# Substitutions in a nanobody against a DUF3572 family protein

The target was a DUF3572 family protein from Hyphomicrobiales, or possibly one domain of it: MADAEDTAIAVLVWLAGEPELMGRFLALTGLEASNMRDAAKEPGFLAGVLGFLMNHEPTLMDFCAATDTKPETVARAFHALGGAGEAG

The starting nanobody (VHH) was: EVQLVESGGGVVQPGGSLRLSCAASGFTISAMSTYWYRQAAGIERELIASIDSEGNTYYVDSVKGRFTISRDNSENTMYLQMNSLRAEDTGLYYCTALEQVGPRGGLLRFRTYWGQGTLVTVSS

Modelled complex:
């Protein structure tokens, strides 16, 4: 649990230095930069950050290369934080 | 209703090949990011390969160069071609799909669908 949250926070820190990707994240969430801090306090936000990476392989790979993280660690963190309920 | 059904598992010798299939229903396979996970006995399921809606692929180091993920949109099916199989490839193989269910209040939400798994056993 704590390791999964640490992974999600590392993604946020990394995104802060990536203007194009941060812009894409804001567009997908419907957030403005001014709303980000309040949104980050909501339950489920961190799982969504990890899902943003999981849903686009080039972004996932860029994060992993920049931070020396394995993609399977991001996947594990995503499922550990309990994204949307599983079907089936 | 979204369903994923894996098939193609079996028993093979080291060095052998298998092709796994993941038949999708209730959605278009190319519209979602889809993944192969495997679970060895006593271990958590782990990601081994993926293909996103744009066709970008990823493989973990232990399968890179041996496994190939692909899909056939006319059959709405994803495949995992497994070559040069090793004993450590033994496990239950699952396909998954990741559906973005839209933002709500600034939160991205995702739904993960899982198949039931297909067993691969590599032994001499």
């Amino acid at each position: 649990m704590a390791d999964a949250e640490d992974t999600a926070i590392a993604v946020l820190v990394w995104l802060a230095g990536e203007p194009e990707l941060m812009g894409r994240f804001l567009a997908l969430t419907g957030l403005e930069a001014s709303n980000m801090r309040d949104a980050a306090k909501e339950p489920g936000f961190l799982a969504g950050v990890l899902g943003f990476l999981m849903n686009h392989e080039p972004t996932l790979m860029d994060f992993c290369a920049a931070t020396d993280t394995k993609p399977e660690t991001v996947a594990r963190a995503f499922h550990a934080l309990g994204g949307a309920g599983e079907a089936g | 209703e979204v369903q994923l059904v894996e098939s193609g598992g079996g028993v093979v010798q080291p060095g052998g090949s298998l092709r796994l299939s993941c038949a999708a229903s209730g959605f278009t396979i190319s519209a979602m990011s889809t993944y192969w996970y495997r679970q060895a006995a006593g271990i958590e399921r782990e990601l081994i390969a993926s293909i996103d809606s744009e066709g970008n692929t990823y493989y973990v180091d232990s399968v890179k160069g041996r496994f190939t993920i692909s899909r056939d949109n006319s059959e709405n099916t994803m495949y995992l071609q497994m070559n040069s199989l090793r004993a450590e490839d033994t496990g239950l193989y699952y396909c998954t799909a990741l559906e973005q269910v839209g933002p709500r209040g600034g939160l991205l939400r995702f739904r993960t669908y899982w198949g039931q798994g297909t067993l691969v056993t590599v032994s001499s």

Numbering is sequential along each chain and follows no antibody scheme. All structures and binding outcomes here were computed, and none was measured.

The site was mostly helical. In the binder's CDR3, L108 sat against a largely hydrophobic patch of target F25, L28, T29, G48 and F52, while L98 and F110 both met target N55 and F78. CDR1 hydrogen-bonded to target M54 and N55, and CDR2 gathered around target E57. From the framework, Y37 reached target H79 and L47 lay on target E72 and A75.

## A31→S, F110→Y and R111→P

Once A31→S, F110→Y and R111→P were introduced, the nanobody became a far weaker predicted binder. Binder F110 had rested on target G51, N55 and F78, whereas R111 only grazed the target and A31 had no lasting contact. The mutant could not be placed reliably. A buried hydroxyl or a proline distorting CDR3 might explain the loss.

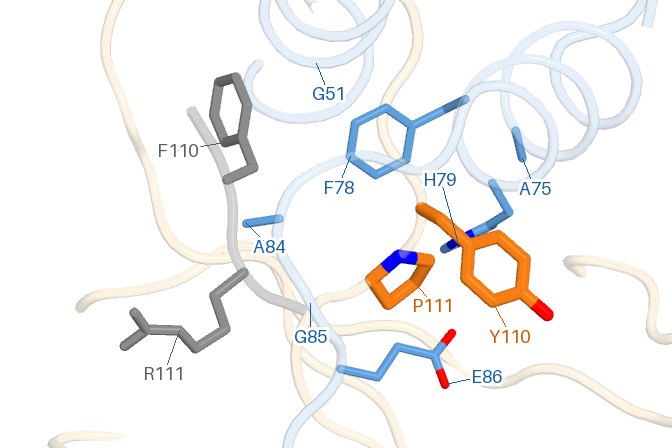
F110→Y and R111→P are overlaid on the earlier pose near target G51, F78 and G85, with old side chains gray, new ones orange and target residues blue. Only one of the repeated predictions is pictured each time, with dashes for its possible hydrogen bonds; the text goes by what most predictions agree on, which may be fewer bonds.

## T112→K and Y113→F

The mutant with T112→K and Y113→F showed diminished predicted binding. Binder T112 had lain against target H79, and Y113 had no regular partner. A long, charged lysine may fit poorly where a compact threonine sat, though the modelled pose was too uncertain to confirm it.

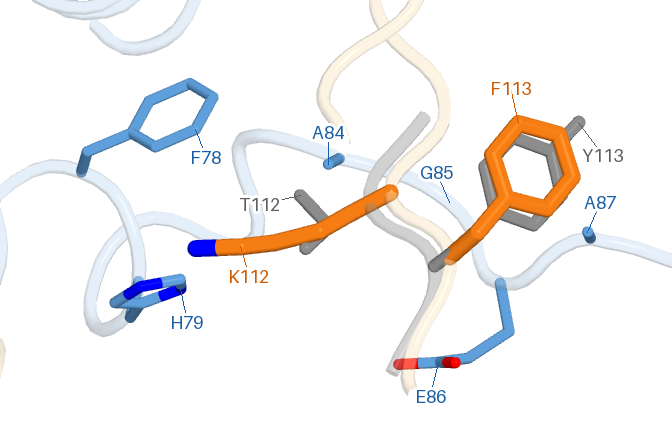
T112→K and Y113→F are shown near target F78, H79 and E86.

## D52→H, L98→F and G106→D

Binding-wise, the D52→H, L98→F and G106→D variant was predicted to be severely impaired. Binder D52 had hydrogen-bonded to the backbone of target E57, L98 had touched target M54, N55 and F78, and G106 had skimmed target T29, L31 and F45. Aspartate seems a poor match for that last, mostly nonpolar surface, but no dependable structure emerged to separate the effects.

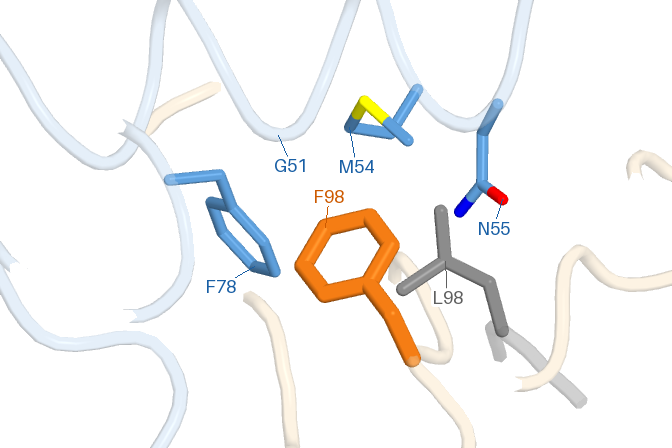
L98→F is shown with target G51, M54, N55 and F78.

## Y35→W and D52→K

All told, the Y35→W and D52→K variant was expected to bind more weakly. Binder Y35 had hydrogen-bonded to the backbone of target M54, and tryptophan could hardly offer the same geometry. Lysine near target E57 looks attractive on charge alone, yet this pair gave no trustworthy binding mode.

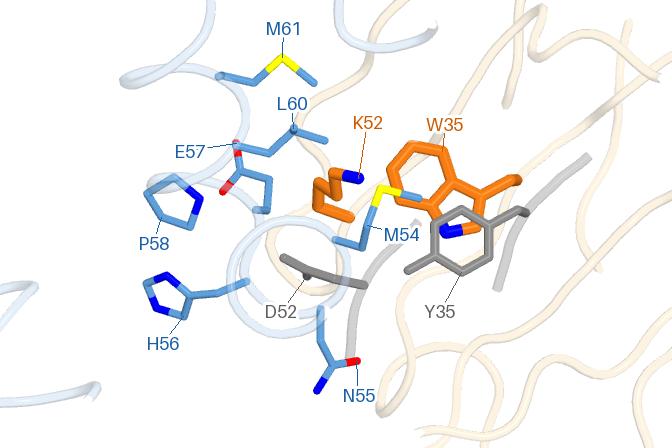
Y35→W and D52→K appear beside target M54, N55 and E57.

## Y35→D, Y58→E and Y113→D

With Y35→D, Y58→E and Y113→D in place, the nanobody became a much weaker binder in the prediction. Binder Y58 had covered target M61 and P71 and hydrogen-bonded to target E72, while Y35 had leaned on target M54. The new pose was unresolved, but trading rings for carboxylates plausibly cost packing and added repulsion near target E57 and E72.

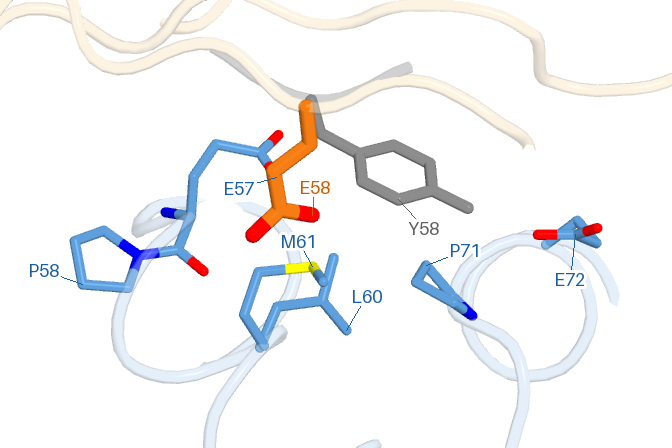
Y58→E is overlaid on the earlier pose among target E57, M61, P71 and E72.

## S33→I, G106→S and R111→V

The mutant carrying S33→I, G106→S and R111→V showed enhanced predicted binding and replaced the starting design as the running best. Binder position 33 gave up hydrogen bonding to target N55 and instead packed against target E57. The new S106 hydrogen-bonded to the backbone of target T29 and touched target L31, while V111 stayed peripheral.

Elsewhere, binder Q100 gained a hydrogen bond to target N55, perhaps compensating for the lost serine. Binder D52 lost its bond to the target E57 backbone, and binder P103 left target T29. Added contact at positions 33 and 106 may have outweighed these losses, but the credit belongs to the set.

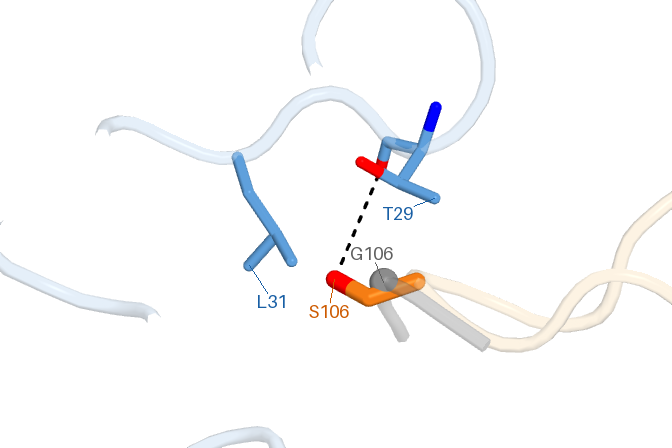
G106→S is shown next to target T29 and L31.

## D52→T and F110→Y

In terms of computed binding, the D52→T and F110→Y variant was badly impaired. Binder D52 had touched target E57, and F110 had fitted against target G48, G51, N55 and F78. Glycines let a ring lie close to a helix, possibly leaving no room for a hydroxyl. That would fit both F110→Y mutants, although neither isolated it or gave a credible pose.

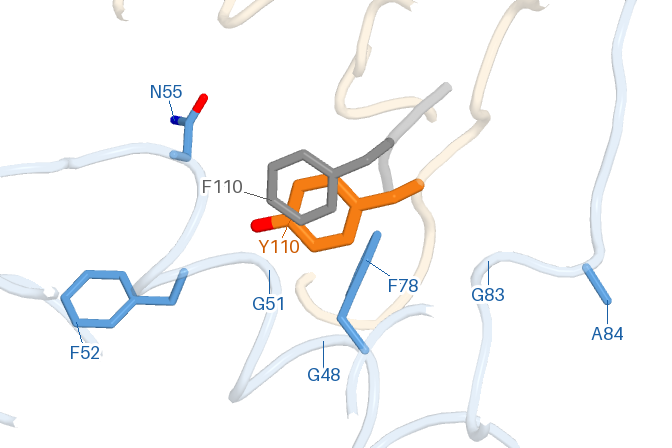
F110→Y is shown among target G48, G51, N55 and F78.

## L107→I

Overall, the L107→I variant was predicted to bind more strongly, and it became the running best. Leucine had touched target F45, and isoleucine kept that contact while adding target G44. The two side chains are the same size, so branching nearer the backbone probably suited this surface better. Farther away, target E86 gained a salt bridge with binder R45 and packing from binder W114, which may also have contributed.

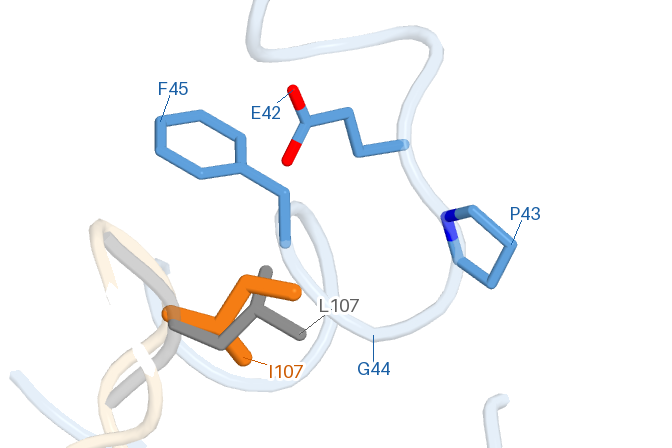
L107→I appears alongside target E42, P43, G44 and F45.

## L98→Y

Once L98→Y was introduced, predicted binding became far weaker. Leucine had nestled against target M54, N55 and F78, and the tyrosine mutant found no convincing placement. Here the loss belonged to a single substitution. Tyrosine's polar tip may have reached too far into a largely nonpolar spot, where it would shed water without gaining a partner.

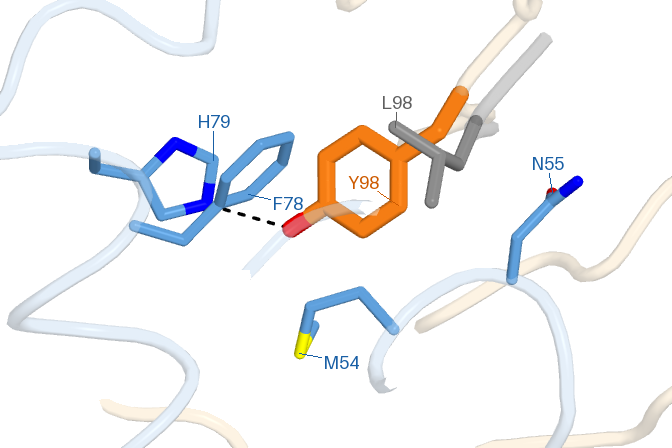
L98→Y is shown with target M54, N55, F78 and H79.

## D52→E, L98→F and S106→R

For the mutant with D52→E, L98→F and S106→R, modelled binding was sharply diminished. These substitutions lengthened an acid beside target E57, enlarged the side chain facing target M54 and F78, and put a charge by hydrophobic target L31. Either charged residue could have been unfavorable, but without a reliable pose the cause stayed open.

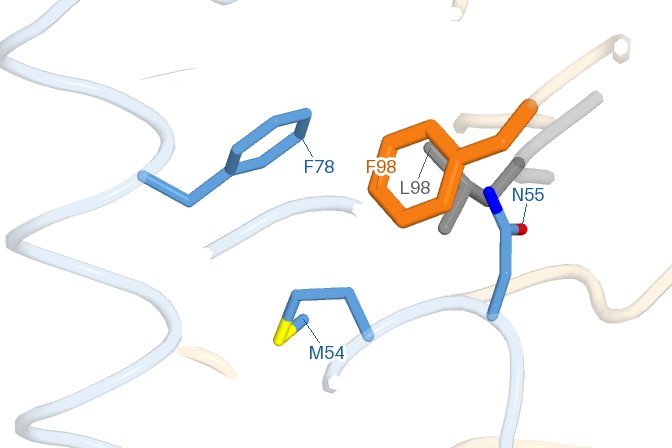
L98→F is drawn against target M54, N55 and F78.

## L98→F and S106→W

Binding-wise, the L98→F and S106→W variant was predicted to be improved, and both substitutions joined the running best. Binder S106 had touched target L31, whereas tryptophan spread across target L31, N35, D38, A39 and F45. Binder F98 kept leucine's partners, target M54, N55 and F78.

Binder I33 also picked up target N55, while binder Y35 lost its hold on target M54 and binder N56 left target E57. The broad indole contact is a tempting explanation for the gain, though it was not tested alone. Phenylalanine at 98 was evidently acceptable here, which suggests that its earlier mutants suffered from their other substitutions.

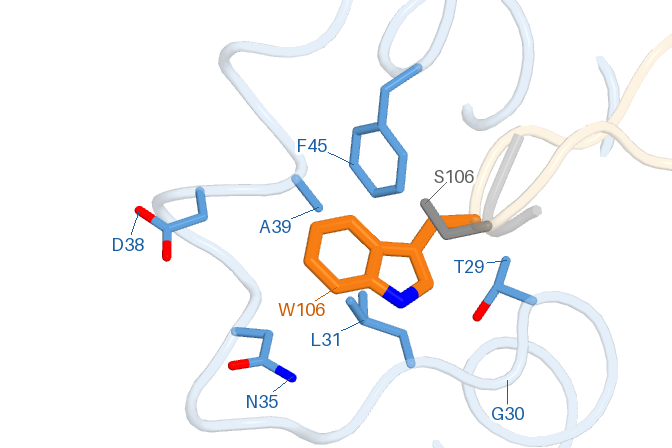
S106→W is shown with target L31, N35, D38, A39 and F45.

## R109→K

All told, the R109→K variant bound more weakly in the prediction. Neither side chain held a persistent target contact, so local interactions don't explain this. Binder Y37 lost packing with target H79, binder L47 left target A75, and binder Q100 lost its hydrogen bond to target N55. Arginine may have supported the loop's shape indirectly.

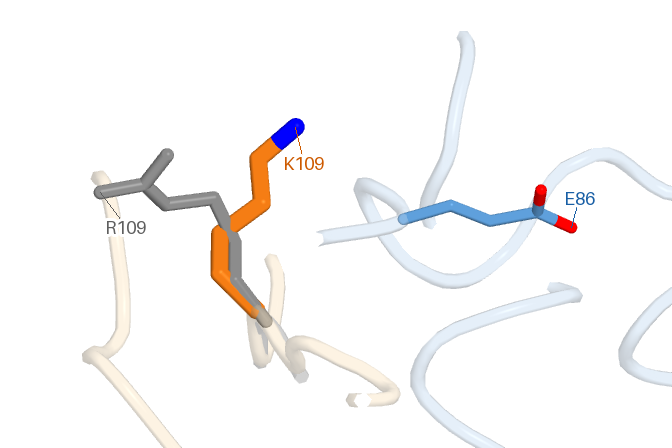
R109→K is shown near target E86.

## S50→Q, I107→V and L108→V

After S50→Q, I107→V and L108→V went in, the nanobody became a far weaker predicted binder. Binder S50 had hydrogen-bonded to target E57, I107 had met target G44 and F45, and L108 had filled the patch around target F25 and F52. Valines may have fallen short of those surfaces, or glutamine may have crowded target E57. The complex was too uncertain to tell.

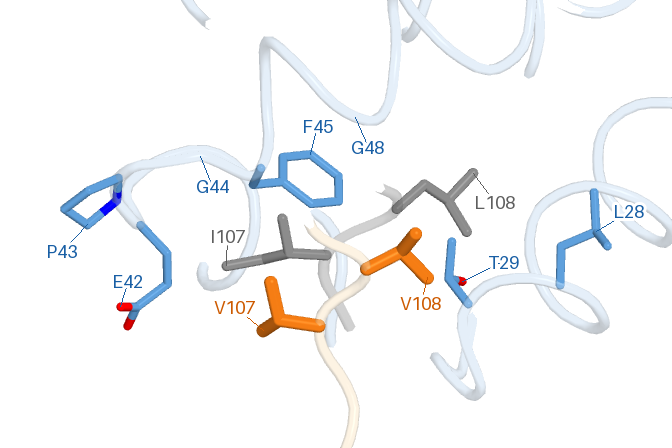
I107→V and L108→V appear with target L28, T29, G44, F45 and G48.

## W106→A and L108→H

The W106→A and L108→H mutant had greatly diminished computed binding and no well-defined pose. Alanine removed the ring that had spanned target L31, A39 and F45, and histidine brought polar nitrogens to the position facing target F25, L28 and F52. Both changes probably undermined hydrophobic packing, in unknown proportions.

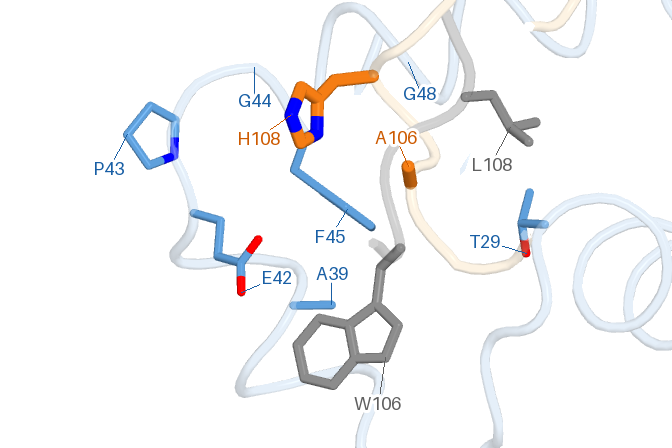
W106→A and L108→H are shown near target T29, A39, F45 and G48.

## D52→Y, R104→K and F110→S

As for predicted binding, the D52→Y, R104→K and F110→S variant was heavily impaired. Serine at binder position 110 kept only target F78, losing target G48, G51 and N55 and a backbone-to-backbone hydrogen bond with target G85. Binder Y52 still touched target E57, and position 104 lost just a glancing contact with target P43.

Binder S50 also let go of target E57, and W106 of target F45, although binder N56 gained a hydrogen bond to target E57 and Q100 packed against target N55. The missing ring is the likeliest cause, but it was not isolated.

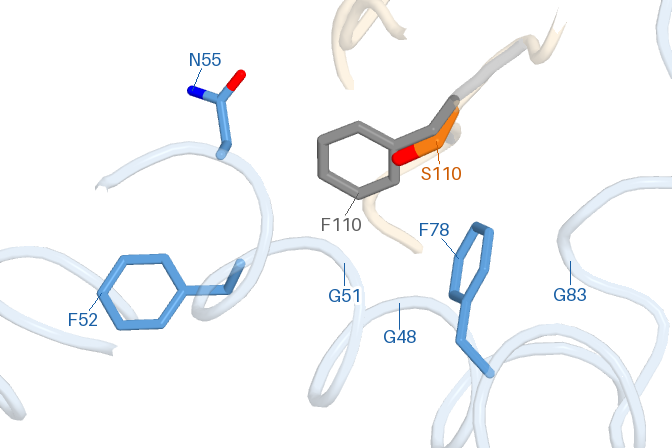
F110→S is shown among target G48, G51, N55 and F78.

## Y35→R and D52→K

On the whole, the Y35→R and D52→K variant was expected to bind far more weakly. Binder Y35 had only brushed target M54 by this stage, and D52 had rested on target E57, so lost contacts explain little. No stable placement was predicted. Long cationic side chains close together may have disturbed the binder's own surface.

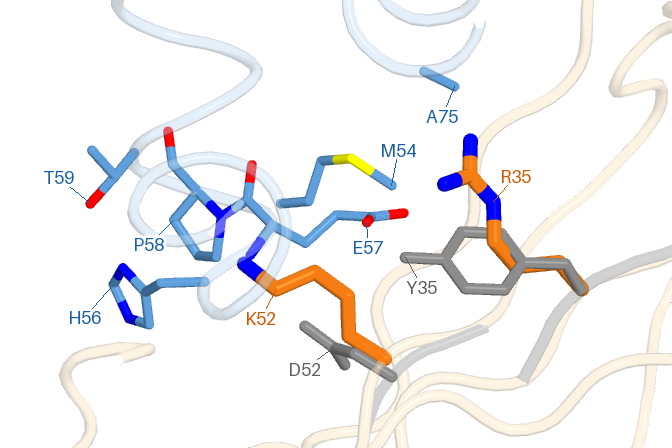
Y35→R and D52→K are overlaid on the earlier pose near target M54, H56 and E57.

## S50→K and R109→H

Once S50→K and R109→H were introduced, the nanobody became a much weaker binder in the model, with no clear orientation. Lysine could in principle pair with target E57, but may have been too long for the space where serine had bonded to it. Binder R109 had already proved sensitive to replacement, so either substitution could have been responsible.

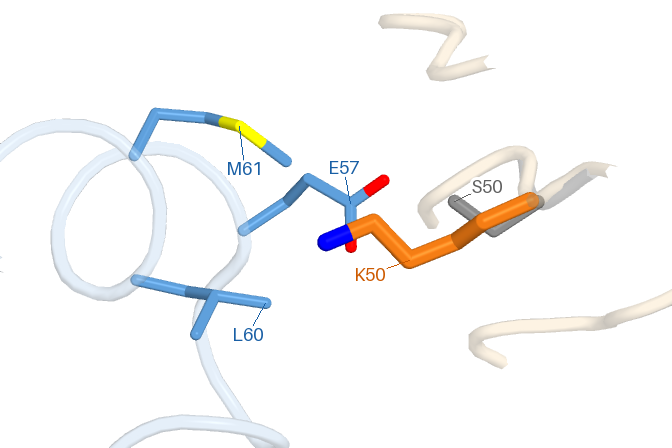
S50→K is overlaid on the earlier pose beside target E57, L60 and M61.

## F98→N and L108→Y

In the mutant with F98→N and L108→Y, predicted binding was strongly diminished. Asparagine offered a small, polar group where phenylalanine had met target M54 and F78. Tyrosine may have been too bulky or polar for leucine's place against target F25, L28 and F52. Both readings are tentative, since the mutant's position was poorly determined.

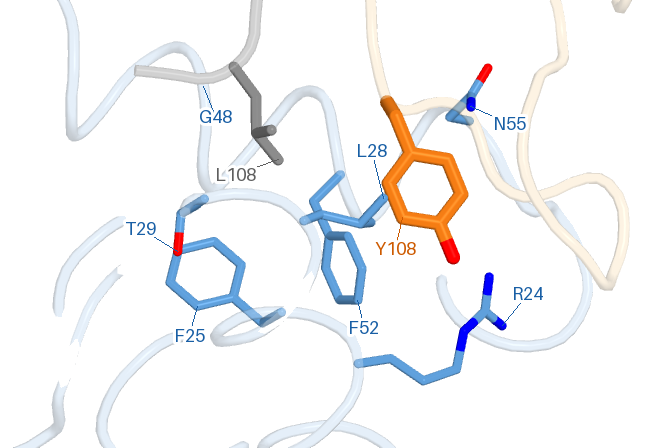
L108→Y is overlaid on the earlier pose among target F25, L28, T29, G48 and F52.

## What this target wants from a binder

The best design overall carried S33→I, L98→F, G106→W (by way of serine), L107→I and R111→V. It was predicted to bind far better than the start, with a confidently modelled interface.

Its sequence was: EVQLVESGGGVVQPGGSLRLSCAASGFTISAMITYWYRQAAGIERELIASIDSEGNTYYVDSVKGRFTISRDNSENTMYLQMNSLRAEDTGLYYCTAFEQVGPRGWILRFVTYWGQGTLVTVSS

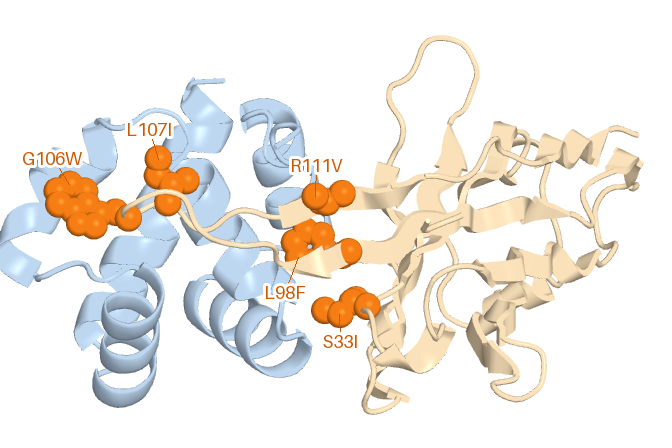
The whole final complex is shown with the target pale blue, the binder pale orange and the side chains that differ from the start as orange spheres.

The predictions favored a hydrophobic CDR3 closely shaped to the target's helices. That meant a broad aromatic at 106 over target L31, A39 and F45, isoleucine at 107 on target G44 and F45, and leucine at 108 against target F25, L28 and F52. Phenylalanine suited 110, over target G48, G51 and F78, and either leucine or phenylalanine suited 98, beside target M54. Only L107→I was shown to help on its own.

Around that core, the favored design hydrogen-bonded through binder Y37, S50, Y58 and Q100 to target H79, E57, E72 and N55, respectively. Binder I33 packed against target N55, and binder E46 and D61 formed salt bridges with target R76 and K70.

The predictions argued most directly against tyrosine at binder position 98 and lysine at 109. On the less certain evidence of combined substitutions, they also favored keeping binder D52 and a small S50, and avoiding lysines aimed at target E57, acids in place of the interface tyrosines, and smaller or more polar side chains at 108 and 110.